User: The target is a UPF0175 family protein from a Candidatus Woesearchaeota archaeon, possibly just one domain of it.

Target sequence: MIEKKRFLGARIEPKILGFVDSVAEERNIDRTGAIKILVCAGWRELQLEKAIGLYRDGRISIDKAAKMAGITVSEMMQKAAMFGIKSEETMEEYRRGIKALMK

Starting minibinder, 94 residues: QGKLSKKTAEKILDKLLDVVKELVKVLGKQSPEVKKKAEKIVDIIENSDESPYEKVEKIVELMFDIIADVEDEVNKDYLMNLFKYKIKQAIENQ

Modelled complex:
Amino acid sequence: MIEKKRFLGARIEPKILGFVDSVAEERNIDRTGAIKILVCAGWRELQLEKAIGLYRDGRISIDKAAKMAGITVSEMMQKAAMFGIKSEETMEEYRRGIKALMK
Amino acid sequence: QGKLSKKTAEKILDKLLDVVKELVKVLGKQSPEVKKKAEKIVDIIENSDESPYEKVEKIVELMFDIIADVEDEVNKDYLMNLFKYKIKQAIENQ
């Protein structure tokens, strides 16, 4: 079923509403369009934060983290590295494992 | 020893090309040496008449050498994890 658009009313501080209007002007869209962009951007940021946390905790794979955040696996790996998430396996341990697999 | 099939070794080579492209993207501007090693890896994959097993062994060592010398810890972690991921993809998709 396709859901109808719903009204969303909220009181917003004048400073933040001013920023909403600046986004609307910059992108040549109305206020509602600007709010949708900003809400979606916030939602994406929160999803990334959640995905990183779950990945850090070993609760989900890198593939699932990337899917949850709506980014590529490569992008998620870059984000994980930037957040200091390190593999428990050393590079030398992995190298030895690969060599054993080849022999 | 037959832990890897020839088909799996060939898949690993394909995935290692992806890693080489990213190595050059991340490191190549700062290091002519990395660019030269990346060109050697591509040459081995495309032009060597060695078996896929021999090719994988050589290329894996070259990639470890490149990644081990990376000074920036964020890039080092990223590239190492990408390398692991690409190998995993090739093995699991037999």

Where is the site?

Advisor: It lies in the target's C-terminal half, across a helical surface including Met77 and Ala81, a loop around Lys86, and a helix bearing Met91, Tyr94 and Ile98. The binder meets it mainly with helices 3 and 4. All structures and binding outcomes here are computer predictions, not measurements.

User: With the starting binder as the baseline, does Q1S leave binding intact?

Advisor: Yes, predicted binding is essentially untouched. Gln1, at the binder's tip, only grazes the target's Lys103, and serine makes no lasting contact, so there seems little to lose. The baseline stays.

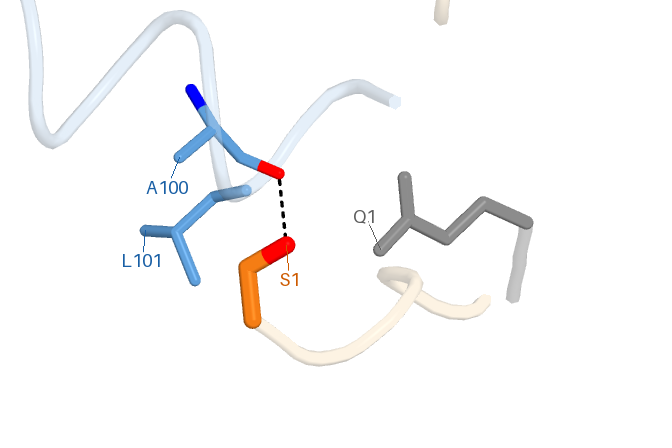
Q1S near target Ala100 and Leu101, with the old binder overlaid on the new pose, the old side chain gray, the new one orange and target residues blue. Only one of the repeated predictions is pictured each time, with dashes for its possible hydrogen bonds; the text goes by what most predictions agree on, which may be fewer bonds.

User: Tell me whether Y78D/F83M affects binding.

Advisor: It seems to: predicted binding weakens sharply, and the variant is dropped. On helix 4, Tyr78 hydrogen-bonds to the target's Ser74 and Gln78 and lies against its Met77, while Phe83 meets target Tyr94. The variant cannot be placed reliably. Losing aromatic surface is a plausible cause, though the substitutions cannot be separated.

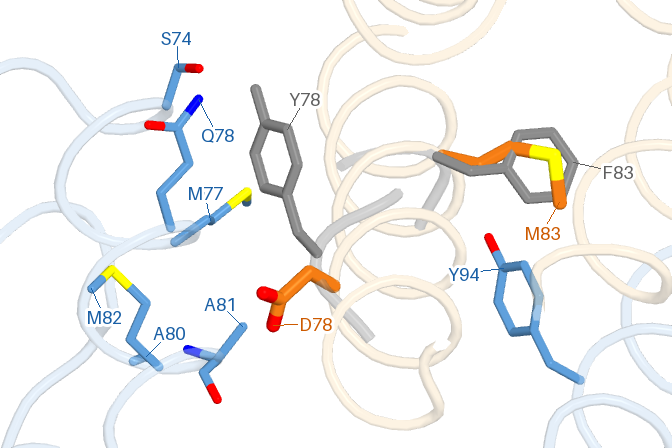
Y78D/F83M overlaid on the earlier pose, near target Ser74, Met77, Gln78 and Tyr94.

User: Could I87T boost affinity?

Advisor: Yes, it is predicted to, and it becomes the baseline. Ile87 on helix 4 only brushes the target's Tyr94 and Ile98. Threonine nestles against both and hydrogen-bonds to Tyr94, so a small side chain offering both a methyl and a hydroxyl appears to suit this spot. The binder's Leu4 also gains a backbone hydrogen bond with target Leu101.

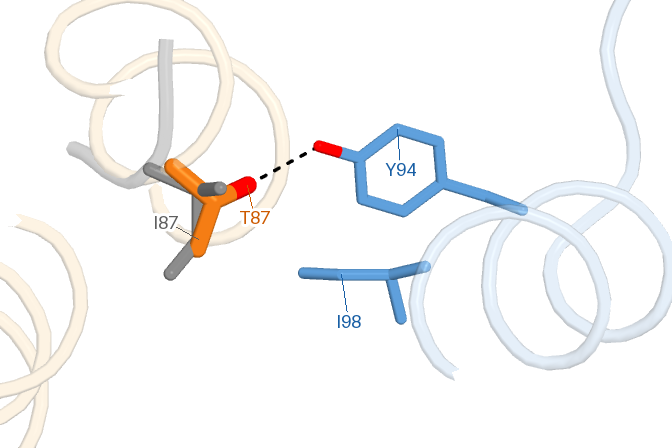
I87T beside target Tyr94 and Ile98.

User: Does F64L/Y85F leave binding intact?

Advisor: No, modelled binding is badly impaired, so the baseline stands. Phe64 on helix 3 rests on the target's Met91 and Arg95. Tyr85 on helix 4 sits among target Ile62, Val73 and Met77 and hydrogen-bonds to Asp63. No trustworthy pose emerges for the variant. Leucine gives up a ring and phenylalanine a hydroxyl, and either loss could be responsible.

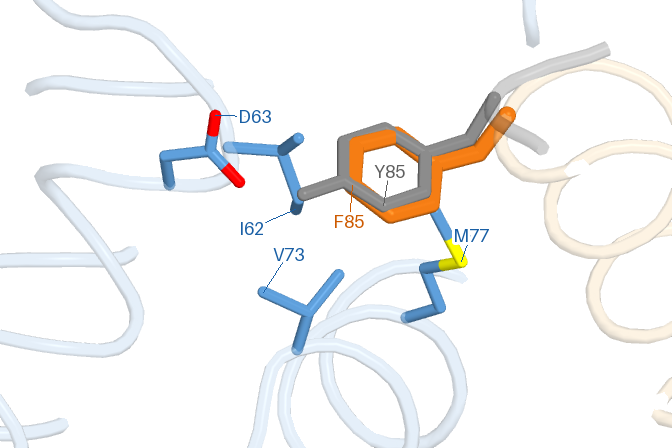
Y85F beside target Ile62, Asp63, Val73 and Met77.

User: Tell me whether Y53V/V74A changes how the binder holds the target.

Advisor: It seems to: computed binding weakens, and neither substitution is kept. Tyr53 on helix 3 leans on the target's Met102, a contact valine loses. Val74 on helix 4 touches target Ala81 and Met82, whereas alanine reaches only Ala81. Smaller side chains probably leave these nonpolar patches less covered.

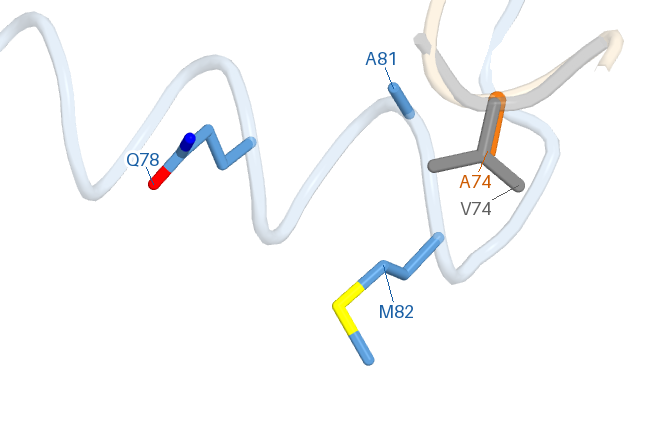
V74A near target Gln78, Ala81 and Met82.

User: Could E61Q strengthen binding?

Advisor: No, it is expected to reduce binding, so the baseline holds. Glu61 on helix 3 forms salt bridges with the target's Arg95 and Lys99, which neutral glutamine merely skims. The binder's Glu57 also loses touch with target Met102, and its Thr87 with Ile98, so the cost cannot be assigned to charge alone.

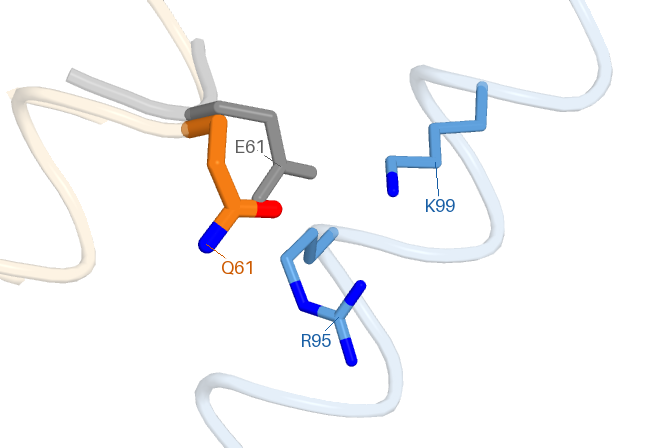
E61Q facing target Arg95 and Lys99.

User: Does V60F/M80F leave binding intact?

Advisor: Yes, and predicted binding improves, making this the baseline. On helix 3, Phe60 meets the target's Ile98, as valine does. On helix 4, Met80 touches only target Met91, while phenylalanine spreads across Thr90, Met91 and Tyr94. The binder's Asp65 also gains a salt bridge to target Arg95. Broader nonpolar coverage may explain the gain, but neither substitution can claim it alone.

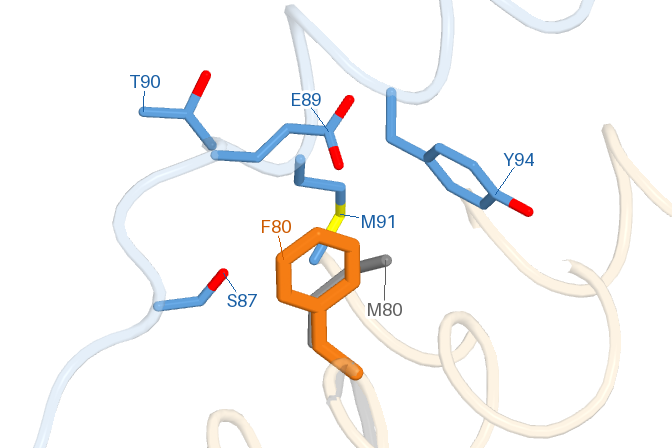
M80F near target Thr90, Met91 and Tyr94.

User: Tell me whether I59L has an effect.

Advisor: It seems to: modelled binding weakens, and Ile59 stays. Neither side chain at this helix 3 position holds a contact with the target, and contacts elsewhere are both gained and lost. They offer no clear explanation, though altered packing within the binder is possible.

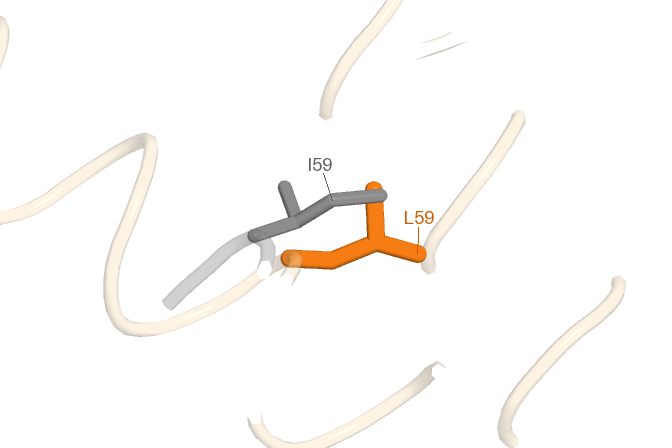
I59L, with no target residue close enough to show.

User: Could I67F/K88S raise affinity?

Advisor: No, predicted affinity falls, and the variant is set aside. Position 67 on helix 3 touches the target's Met91 either way. Lys88 on helix 4 pairs with target Glu89 and lies along Tyr94, while serine offers only a hydrogen bond to Tyr94. The bridge from binder Asp65 to target Arg95 also goes. Lysine's reach and charge may be missed, or the bulkier Phe67 may fit less well.

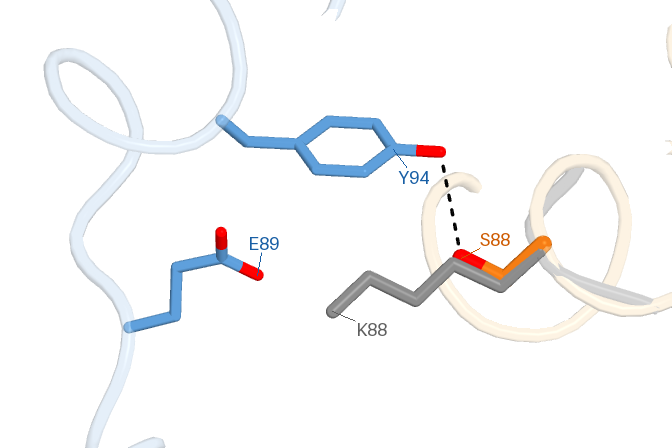
K88S near target Glu89 and Tyr94.

User: Does E61D preserve binding?

Advisor: Yes, computed binding is about the same. Aspartate is shorter but still forms the salt bridge with the target's Arg95, so either acid seems to fit. The baseline keeps Glu61.

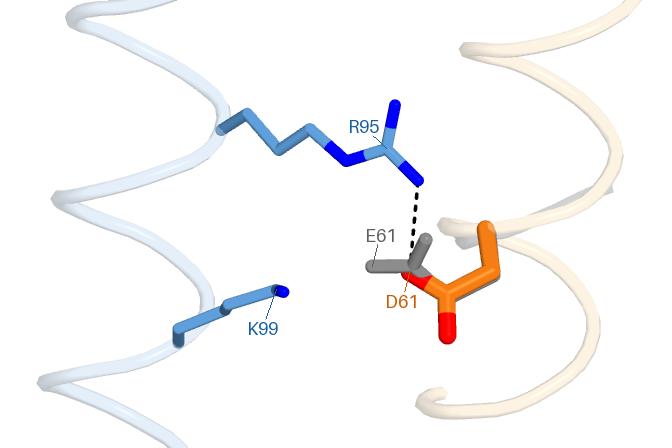
E61D near target Arg95 and Lys99.

User: Tell me whether F60W/F64A/L82E affects binding.

Advisor: It seems to: predicted binding drops steeply, and the baseline remains. Phe60 covers the target's Ile98, Phe64 its Met91, Tyr94 and Arg95, and Leu82 on helix 4 its Met77. The variant's placement is too uncertain to read contacts from. Tryptophan might crowd the interface, alanine might leave a gap, and glutamate brings charge to a nonpolar contact.

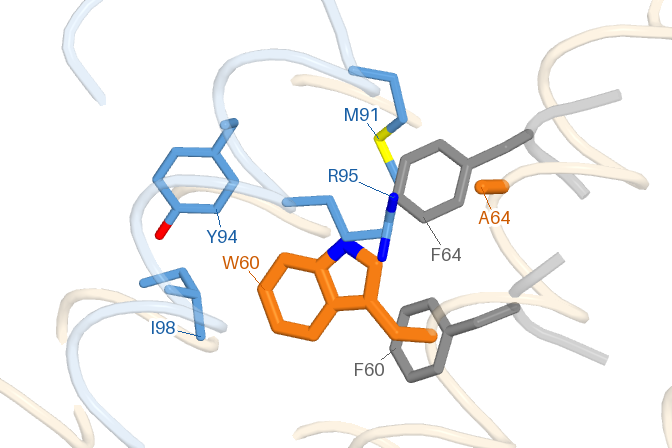
F60W and F64A near target Met91, Tyr94, Arg95 and Ile98.

User: Could F60D/F64R boost binding?

Advisor: No, it is predicted to reduce binding greatly, and is discarded. The rings that cover the target's Met91, Tyr94 and Ile98 give way to charged side chains, and no dependable pose results. Burying charges against this largely hydrophobic face is probably costly.

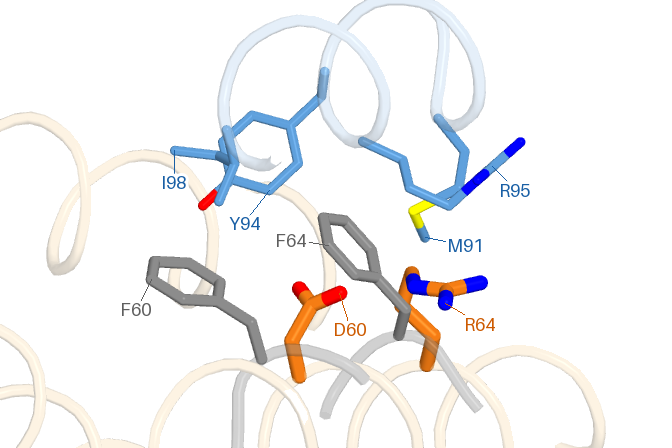
F60D/F64R near target Met91, Tyr94, Arg95 and Ile98.

User: Does D77E/F80Y/N81M leave binding intact?

Advisor: Yes, and modelled binding improves, so this becomes the baseline. All three lie on helix 4. Glu77 gives up aspartate's salt bridge to the target's Lys86, but still touches it, reaches Ala81 and hydrogen-bonds to Ser87. The binder's Glu73 now pairs with Lys86.

Tyr80 keeps phenylalanine's contacts, extends to target Ser87 and Glu89, and hydrogen-bonds to the backbone of Glu89 and Thr90. Asn81 has only fleeting contacts, whereas methionine settles against target Tyr55 and Met77. Longer side chains seem to fill this region better, though their separate contributions are unknown.

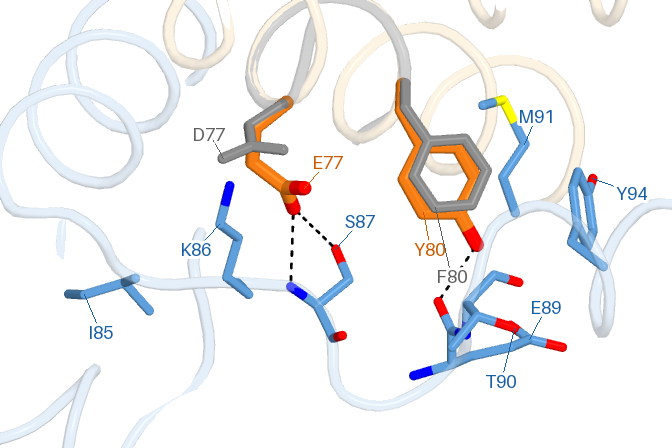
D77E and F80Y along target Lys86, Ser87, Glu89, Thr90, Met91 and Tyr94.

User: Tell me whether E61R/D65E alters binding.

Advisor: It doesn't appear to: the prediction stays about level, and the baseline is unchanged. Glu61 and Asp65 on helix 3 both pair with the target's Arg95, and neither replacement keeps a stable target contact. These salt bridges therefore look dispensable in this baseline, which cautions against reading E61Q as a simple need for negative charge.

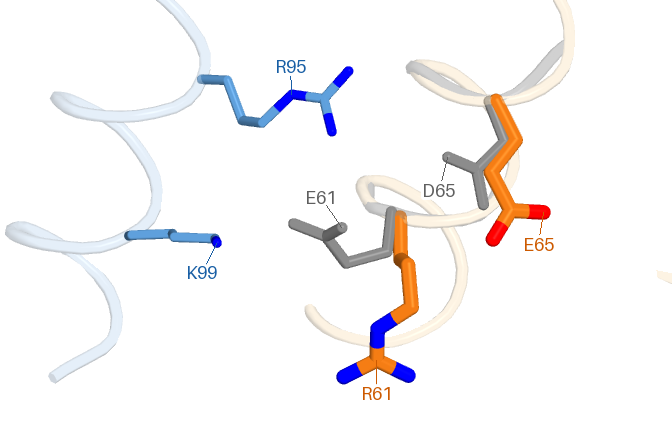
E61R/D65E near target Arg95 and Lys99.

User: Could K6E/Y80F increase affinity?

Advisor: No, predicted affinity stays level, so the baseline is retained. Position 6 on helix 1 stays clear of the target either way. Phe80 touches the same target residues as tyrosine but loses its backbone hydrogen bonds, while the binder's Lys84 gains bonds to target Ser87 and the Glu89 backbone. The ring seems to matter more than the hydroxyl, perhaps because lysine compensates.

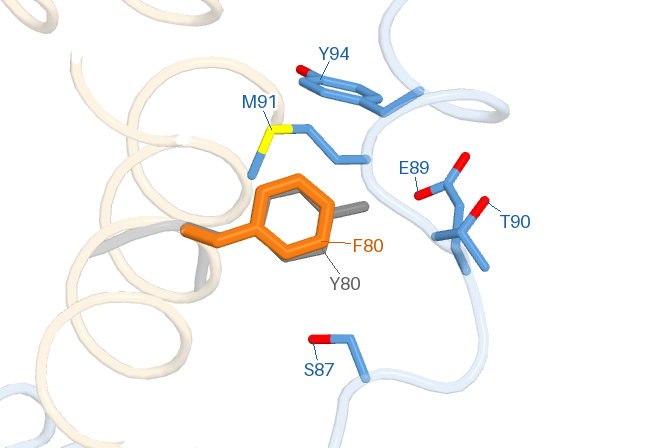
Y80F against target Ser87, Glu89, Thr90, Met91 and Tyr94.

User: Does E61Y/K84T/Y85I leave binding intact?

Advisor: No, computed binding is severely impaired, and the variant is not kept. Tyr61 loses glutamate's bridge to the target's Arg95. On helix 4, Thr84 still touches target Tyr94 but lacks lysine's bridge to Glu89. Ile85 retains only target Met77, giving up Ile62, Val73 and the hydrogen bond to Asp63. Since the Arg95 bridge looks expendable, the helix 4 changes are the likelier cause, though none is isolated.

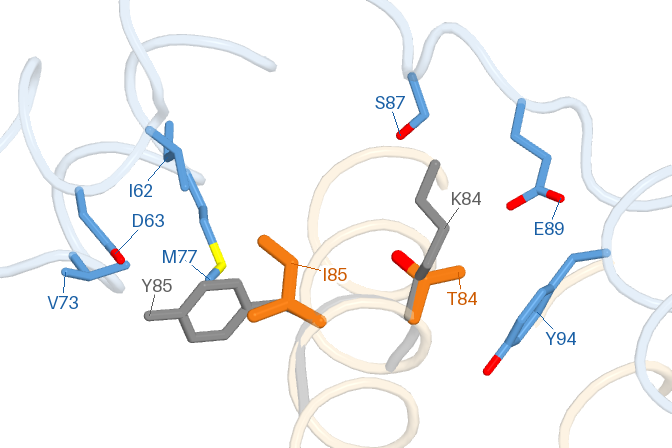
K84T and Y85I near target Ile62, Asp63, Val73, Met77, Glu89 and Tyr94.

User: Which design comes out best overall?

Advisor: The one carrying V60F/D77E/M80Y/N81M/I87T. It is predicted to bind far better than the starting binder, with a confidently modelled interface.

Its sequence: QGKLSKKTAEKILDKLLDVVKELVKVLGKQSPEVKKKAEKIVDIIENSDESPYEKVEKIFELMFDIIADVEDEVNKEYLYMLFKYKTKQAIENQ

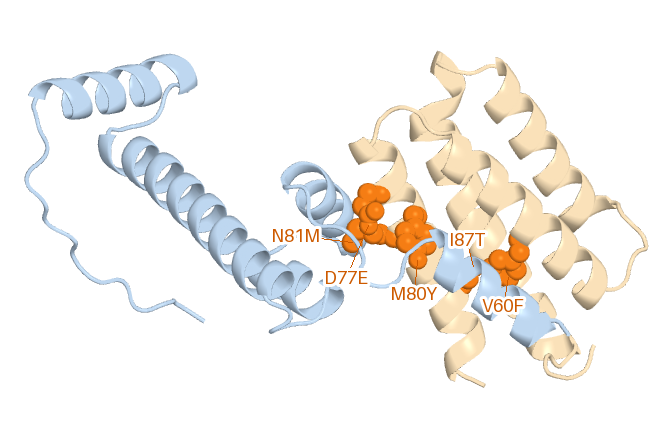
The final complex, with the target pale blue, the binder pale orange and side chains that differ from the start as orange spheres.

User: What does this target want from a binder?

Advisor: The predictions favor broad nonpolar coverage with well-placed polar groups, though much of the evidence comes from combined substitutions. Against the target's Met91, Tyr94 and Ile98, they favor aromatic rings at binder positions 60, 64, 80 and 83, with phenylalanine or tyrosine serving at 80. Threonine at 87 is the one gain traced to a single substitution.

Around the target's Met77, they favor binder Tyr78, Met81, Leu82 and Tyr85, the last also bonding to target Asp63. Along the target's loop, they favor binder Glu77 for Ser87, and Lys84 and Lys88 for Glu89. Binder Tyr53 and Val74 cover target Met102 and Met82.

They disfavor putting charges on the hydrophobic contacts, shrinking the side chains that make them, and replacing Tyr85. The binder's tip and its acids facing target Arg95 look more tolerant, but E61Q and I59L show that even conservative substitutions can lower predicted binding.